Biochemist: An aspartate on one helix of our target, a DinB-like domain-containing protein from Algoriphagus, sits among side chains from the nanobody's CDR1 and CDR2 loops. Numbering is sequential along each chain.

The target is MEEANRIKSLFAKQFDGKPWLGVNFTEKLQEVTPEMAAYKITPDTNSIWEILNHIIGWREVVLQGFPQNGYITPSHNYLHPVENTSYLEWEHTLVRLKDSQQDWTEFFETLDESIFDQPFGDKPYTYYELMLGILHHDIYHLGQISLLIKLIPKRLK

The starting nanobody is EVQLVESGGGVVQPGGSLRLSCAASGFTFSRSYMYWYRQAAGIERELIASITHRLRILYVDSVKGRFTISRDNSENTMYLQMNSLRAEDTGLYYCARLKSPSDGPYAEGLYWGQGTLVTVSS

A model of the two together, with the target as the first chain:
């Protein structure tokens, strides 16, 4: 599974290793408190916590969709508002992220690469593109999170 | 149909112990995030313990070292062992389950049991 191992390695590095981009998820999220995570710069912007729920939701639904050759995109796009902002609720969100990382790691360890070029259900992309898409999705939103950390008022840090 | 049924509540003296159970049905228990919440009189429900499908466990500071959450996937049951009980632990204890990963992980995704009452008094 040579290519699956390369994808796994890139995914792991981006999460808590030393990625080429220099910023990993775990280090960036250590800067974030529940109050910071729930803060919205404007009513029209997503909070860090909403973005993280979105990342976790997509990681979970895509992975579960592989045996069924499909998934349904919910209208809320997993950007559900955060109503409880306790430290325990934030820590729980972080452990859900860790669980999703471990689930994806095990998927890459056991997948048969013969699926890579196969279409994913009725979607306009292959299994390979979808798996790389999850990595790209993580990087895209890490950029948003990093910017939001800089924009959040000092009084919340 | 998702069902969560708590049991094991009761009246106990300070320093005593109780074991709460949450019997689950209607979903894939082994893949679910499971929670204990409690509600004291005049206070909003608070998350006190959680356990993921990968057995990652969190506790609120006030129960660390005294309460132990666990799960038995073969019996579709979650437990809360409560030791060294204090008067402040009195309240209604709820089992909760996050909707399956395909349903999303946000607040609307919690299913609740009916609760079991724990009273710690002398």
């Amino acid at each position: 599974m040579e290519e699956a191992n390369r994808i796994k390695s890139l995914f792991a590095k981006q999460f808590d290793g030393k990625p080429w981009l220099g910023v990993n998820f775990t280090e960036k999220l250590q800067e974030v408190t529940p109050e910071m995570a729930a803060y919205k710069i404007t009513p029209d912007t997503n909070s860090i916590w909403e973005i993280l729920n979105h990342i976790i939701g997509w990681r979970e639904v895509v992975l579960q969709g592989f045996p069924q050759n499909g998934y349904i995109t919910p209208s809320h796009n997993y950007l559900h508002p955060v109503e409880n902002t306790s430290y325990l609720e934030w820590e729980h969100t972080l452990v859900r992220l860790k669980d999703s990382q471990q689930d994806w790691t095990e998927f890459f360890e056991t997948l048969d690469e013969s699926i890579f070029d196969q279409p994913f259900g009725d979607k306009p992309y292959t299994y390979y593109e979808l798996m790389l898409g999850i990595l790209h999705h993580d990087i895209y939103h890490l950029g948003q999170i990093s910017l939001l950390i800089k924009l959040i008022p000092k009084r919340l840090k | 149909e998702v069902q969560l049924v708590e049991s094991g509540g009761g009246v106990v003296q300070p320093g005593g112990s109780l074991r709460l159970s949450c019997a689950a049905s209607g979903f894939t228990f082994s893949r679910s995030y499971m929670y204990w919440y409690r509600q004291a009189a005049g206070i909003e429900r608070e998350l006190i313990a959680s356990i993921t499908h990968r057995l990652r466990i969190l506790y609120v500071d006030s129960v660390k070292g005294r309460f132990t959450i666990s799960r038995d996937n073969s019996e579709n049951t979650m437990y809360l062992q409560m030791n060294s009980l204090r008067a402040e632990d009195t309240g209604l204890y709820y089992c909760a389950r996050l909707k399956s990963p395909s349903d999303g992980p946000y607040a609307e995704g919690l299913y609740w049991g009916q609760g079991t009452l724990v009273t710690v008094s002398s």

Structural biologist: That is target Asp99, which meets binder Tyr33, Thr52, His53 and Arg56. Every structure and effect on binding here is a computational prediction rather than a measurement.

Biochemist: What is your verdict on R31Y with E108T?

Structural biologist: Neutral; predicted binding is about flat. Binder Arg31 gives up its salt bridge to target Asp103, and the tyrosine finds no steady partner. In CDR3, Thr108 still lies against target His80 and adds His76. The start remains our working design.

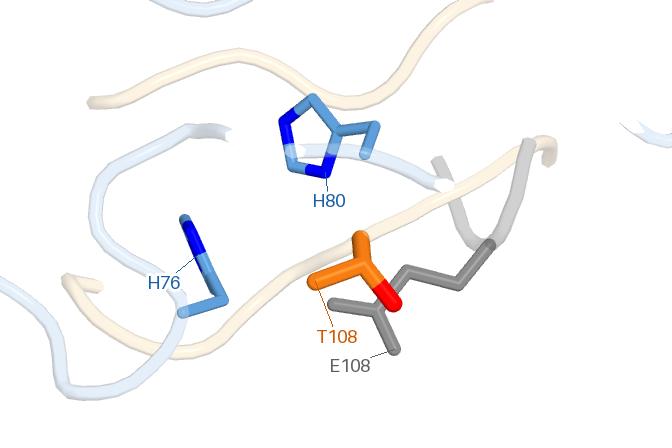
E108T beside target His76 and His80, with the old side chain gray, the new one orange and target residues blue. Only one of the repeated predictions is pictured each time, with dashes for its possible hydrogen bonds; the text follows the consensus of the predictions, so the two can differ.

Biochemist: Is Y33F with S102L a gain or a loss?

Structural biologist: A predicted loss. Binder Phe33 lacks the hydroxyl that bonded to target Glu60, while Leu102 reaches target Gly57 and Tyr78. The binder shifts, losing hydrogen bonds to target Glu89 and His92. Either substitution could be responsible.

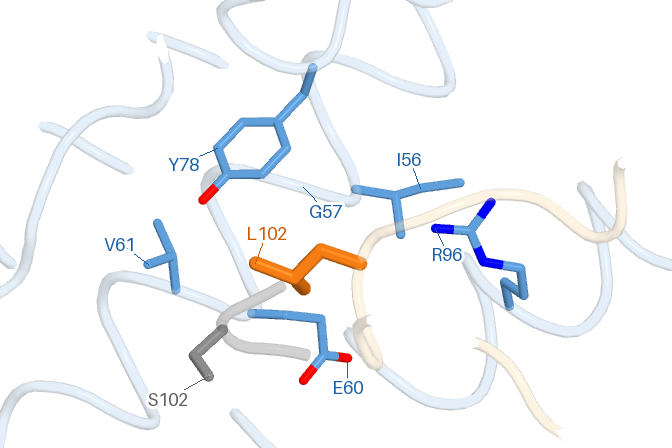
S102L near target Gly57 and Tyr78, with the old binder overlaid on the new pose.

Biochemist: Should R31K count as a gain-of-binding variant?

Structural biologist: No, it is modelled as neutral. Lysine keeps the charge but not the bridge to target Asp103, which suggests that bridge contributes little.

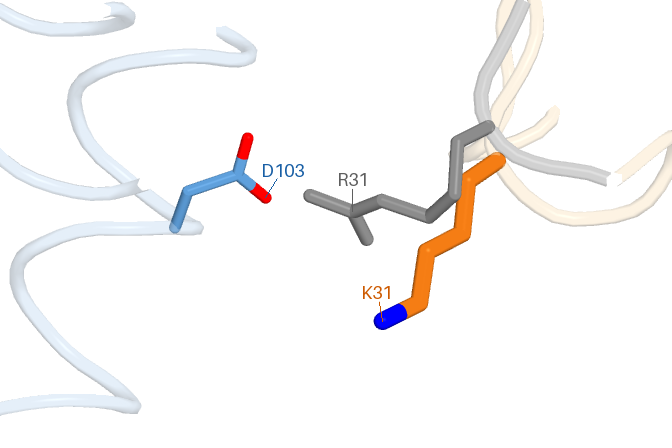
R31K beside target Asp103.

Biochemist: Does E108P reduce affinity?

Structural biologist: No, predicted affinity holds. Proline lets go of target His80 and the pose moves. New hydrogen bonds to target His80, Arg96 and Asp99 may offset those lost to Glu89 and His92.

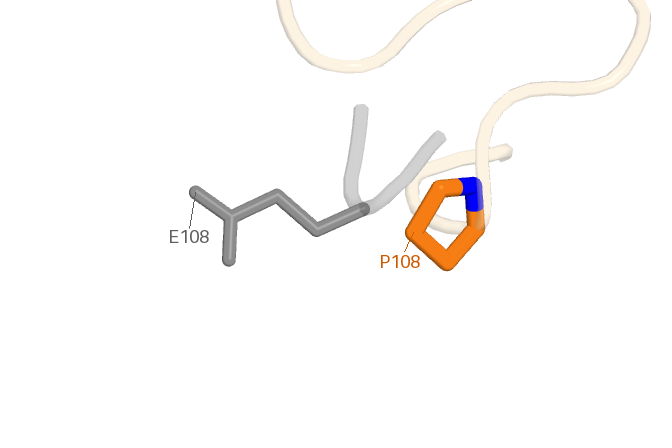
E108P, with the old binder overlaid on the new pose.

Biochemist: Is the variant with L58D and P101N tighter or looser?

Structural biologist: Far looser, by prediction. Binder Leu58 normally rests on target Leu88, Glu91, His92 and Val95, and binder Pro101 on target Glu60 and Gln64. The variant cannot be placed reliably, so its contacts are unknown. Aspartate plausibly suits that partly greasy, partly acidic patch poorly, but its effect isn't isolated.

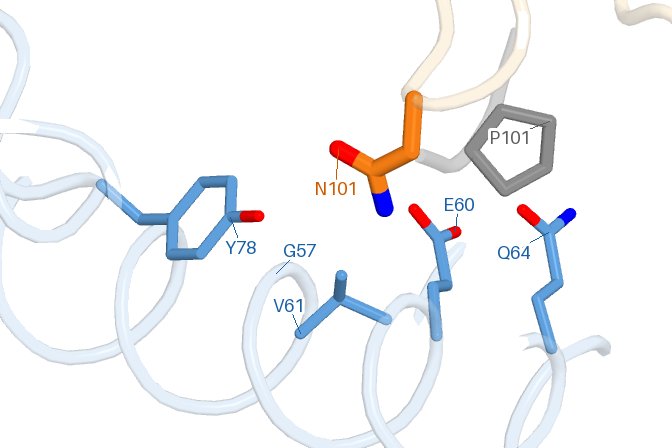
P101N near target Glu60 and Gln64, with the variant overlaid on the earlier pose.

Biochemist: How would you judge S50H with Y106G?

Structural biologist: Unfavourable; computed binding goes down. Binder His50 keeps serine's hydrogen bond to target His92 and also leans on it, while position 106 only grazes the target before and after. These contacts don't explain the drop.

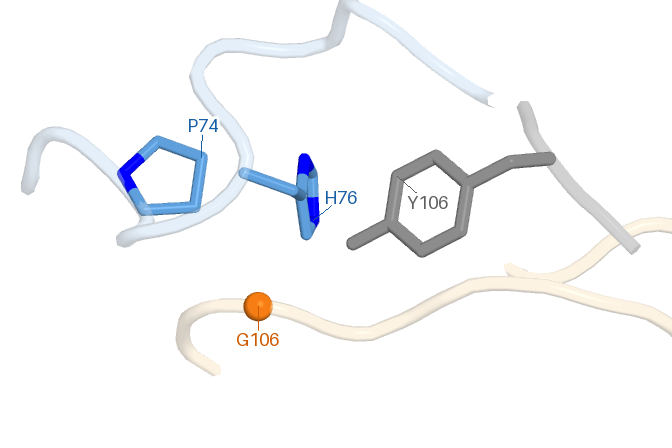
Y106G near target Pro74 and His76, with the old binder overlaid on the new pose.

Biochemist: Is H53Y a gain or a loss, in your view?

Structural biologist: A predicted gain, so it enters the working design. Histidine in this CDR2 position touched target Asp99 and hydrogen-bonded to Asp103; tyrosine keeps that bond and also lies against Asp103. The pose shifts, bonding binder Tyr33 to target Asp99 while binder Tyr37 and Ser50 lose their hydrogen bonds. The larger ring may fit this helix better.

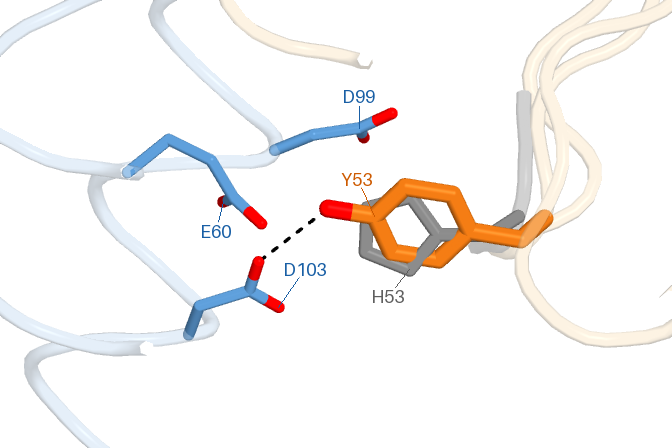
H53Y with target Glu60, Asp99 and Asp103.

Biochemist: Does Y59R with P101S gain binding?

Structural biologist: No, the prediction is neutral. Binder residue 59 only brushes target Leu88 either way. Ser101 trades proline's contacts with target Glu60 and Arg96 for contact with Val61 and a hydrogen bond to Gln64, in a shifted pose. The exchange seems even.

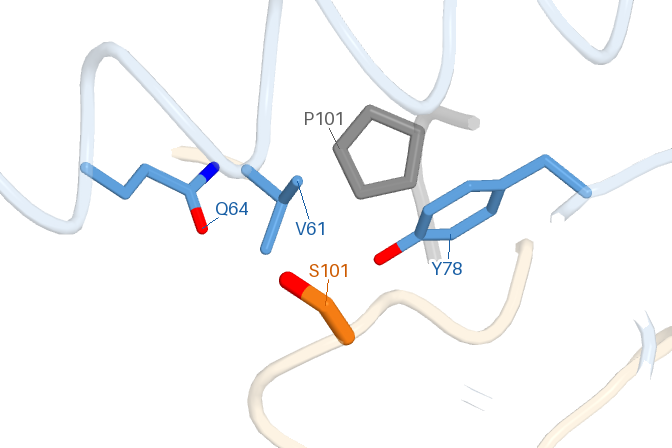
P101S near target Val61, Gln64 and Tyr78, with the old binder overlaid on the new pose.

Biochemist: Does T52S reduce affinity?

Structural biologist: No, it raises predicted affinity and is carried forward. Binder Ser52 keeps the hydrogen bond to target Asp99 without threonine's packing. Dropping the methyl may ease crowding, though the contacts alone don't establish why it helps.

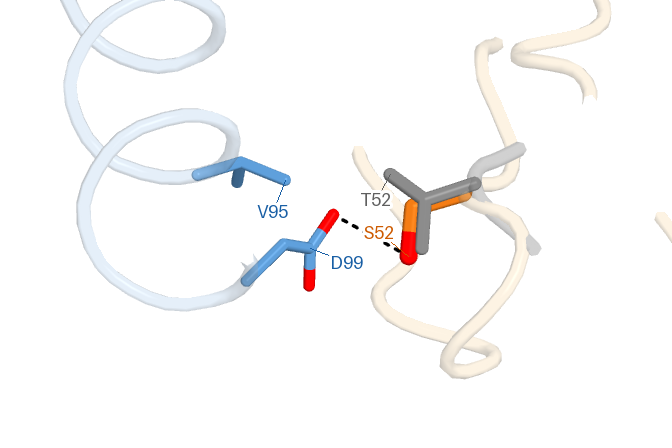
T52S beside target Val95 and Asp99.

Biochemist: Against the working design, is P105G with Y106D tighter or looser?

Structural biologist: Tighter in the model, and both are kept. Binder residue 105 leaves target His92. Where binder Tyr106 had come to rest on target His80, Asp106 hydrogen-bonds to the side chain and backbone of target Ser75. Glycine may free CDR3 to place that carboxylate, but the credit belongs to the pair.

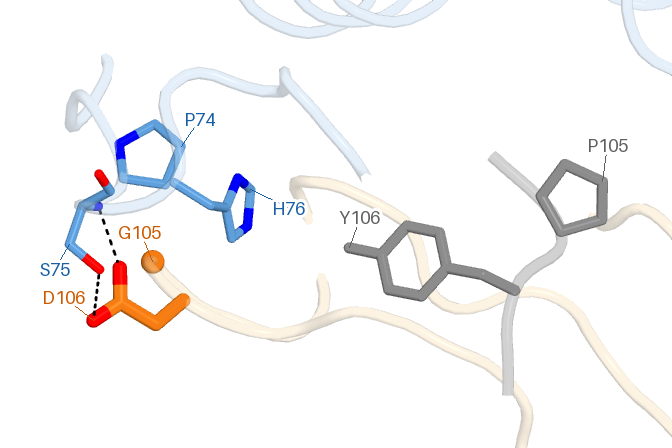
P105G and Y106D near target Pro74, Ser75 and His76, with the old binder overlaid on the new pose.

Biochemist: What verdict would you give Y33R?

Structural biologist: Unfavourable; predicted binding falls sharply. Binder Tyr33 lay across target His92, Arg96 and Asp99, bonding to the last. Arginine forms salt bridges with target Glu60 and Asp99 but brings its positive charge close to Arg96. Repulsion and the missing ring probably outweigh those bridges.

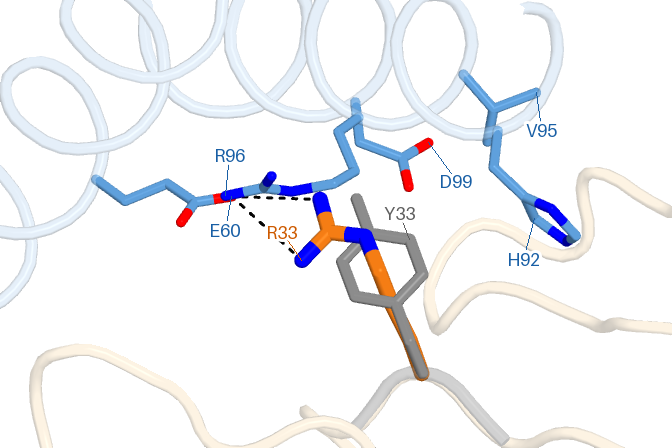
Y33R among target Glu60, His92, Arg96 and Asp99.

Biochemist: Would you call R31E a gain or a loss?

Structural biologist: Seemingly neither; the prediction is a wash. The bridge to target Asp103 goes, and glutamate makes no lasting contact. Even reversed charge appears tolerated here.

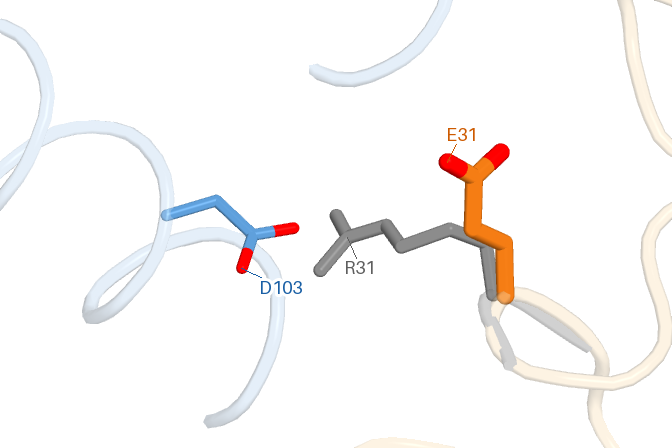
R31E beside target Asp103.

Biochemist: Should S102T be considered a gain-of-binding variant?

Structural biologist: No, expected binding is about level. Both serine and threonine merely skim target Gln64, so the added methyl probably has little to engage.

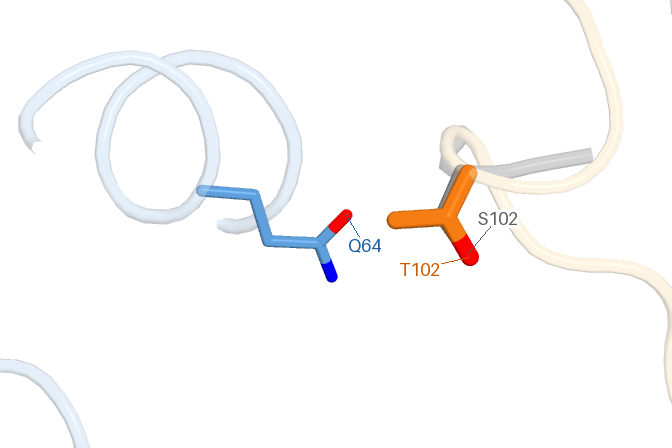
S102T beside target Gln64.

Biochemist: Does L58K reduce affinity?

Structural biologist: Yes, predicted affinity drops steeply. Lysine still touches target Glu91 and Val95 but loses Leu88 and His92, and several CDR3 contacts go too. A flexible, charged chain apparently cannot replace leucine's branched, nonpolar surface.

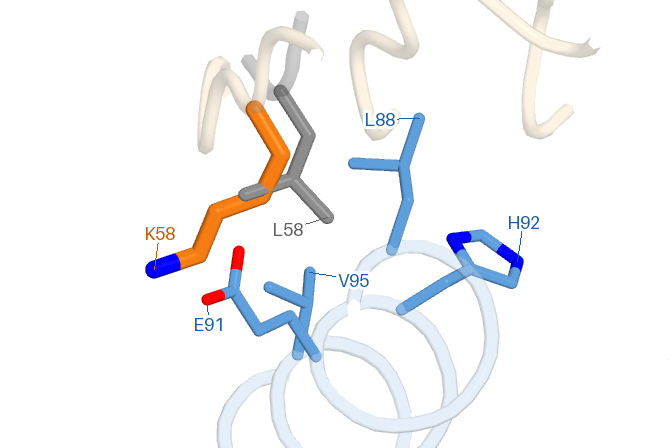
L58K among target Leu88, Glu91, His92 and Val95.

Biochemist: Is Y35R with Y59F tighter or looser?

Structural biologist: Neither; computed affinity roughly matches the working design. Binder Arg35 preserves tyrosine's packing and hydrogen bond with target His92 and adds a salt bridge to Glu89, perhaps offset by lost CDR3 contacts with target Arg96 and His76. Binder Phe59 stays peripheral.

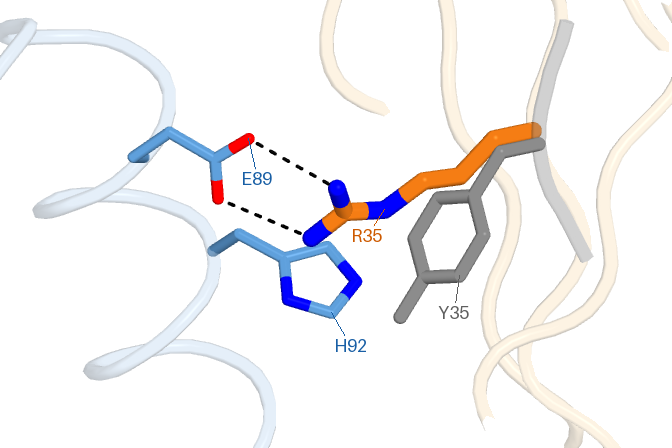
Y35R with target Glu89 and His92.

Biochemist: And your verdict on Y59F with E108T?

Structural biologist: Neutral; modelled binding hardly moves. Binder Thr108 stays against target His76 and His80 without glutamate's hydrogen bond to His80, so that bond looks dispensable. Binder Phe59, like tyrosine, scarcely reaches target Leu88.

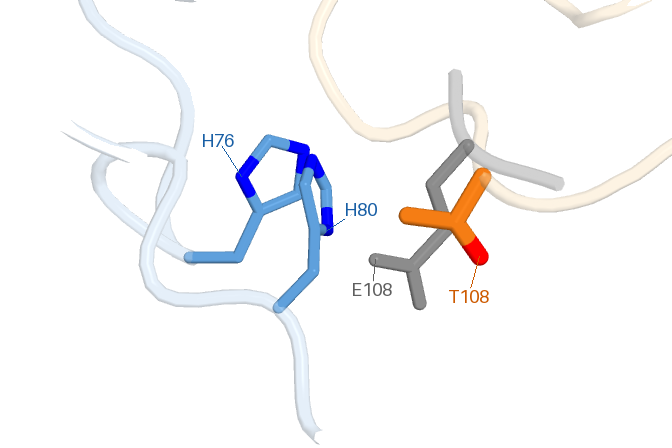
E108T beside target His76 and His80.

Biochemist: Which design comes out best overall?

Structural biologist: The one carrying T52S, H53Y, P105G and Y106D. It is predicted to bind far better than the start, with a confidently modelled interface.

Its sequence is EVQLVESGGGVVQPGGSLRLSCAASGFTFSRSYMYWYRQAAGIERELIASISYRLRILYVDSVKGRFTISRDNSENTMYLQMNSLRAEDTGLYYCARLKSPSDGGDAEGLYWGQGTLVTVSS

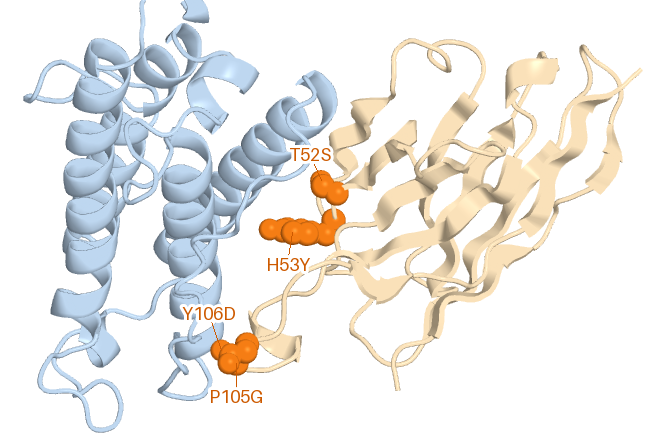
The final complex, target pale blue and binder pale orange, with side chains that differ from the start as orange spheres.

Biochemist: So what does this target want from a binder?

Structural biologist: The predictions favour hydrogen-bond donors and positive charges in CDR2, facing the target's acidic Asp99, Asp103 and Glu106. Binder position 52 does better with a small serine and 53 with tyrosine. Binder Arg54 and Arg56 supply salt bridges, though no variant tests them.

They also favour nonpolar leucine at binder 58, against target Leu88 and Val95, and tyrosine at binder 33, over target Arg96. Binder 35 can meet target His92 with tyrosine or, seemingly, arginine. In CDR3, flexible Gly105 paired with the acceptor Asp106 suits the target loop around Ser75.

Binder positions 31, 59 and 108 tolerate the substitutions tried. What the predictions argue against is charge at 58 and arginine at 33, even when it brings new salt bridges.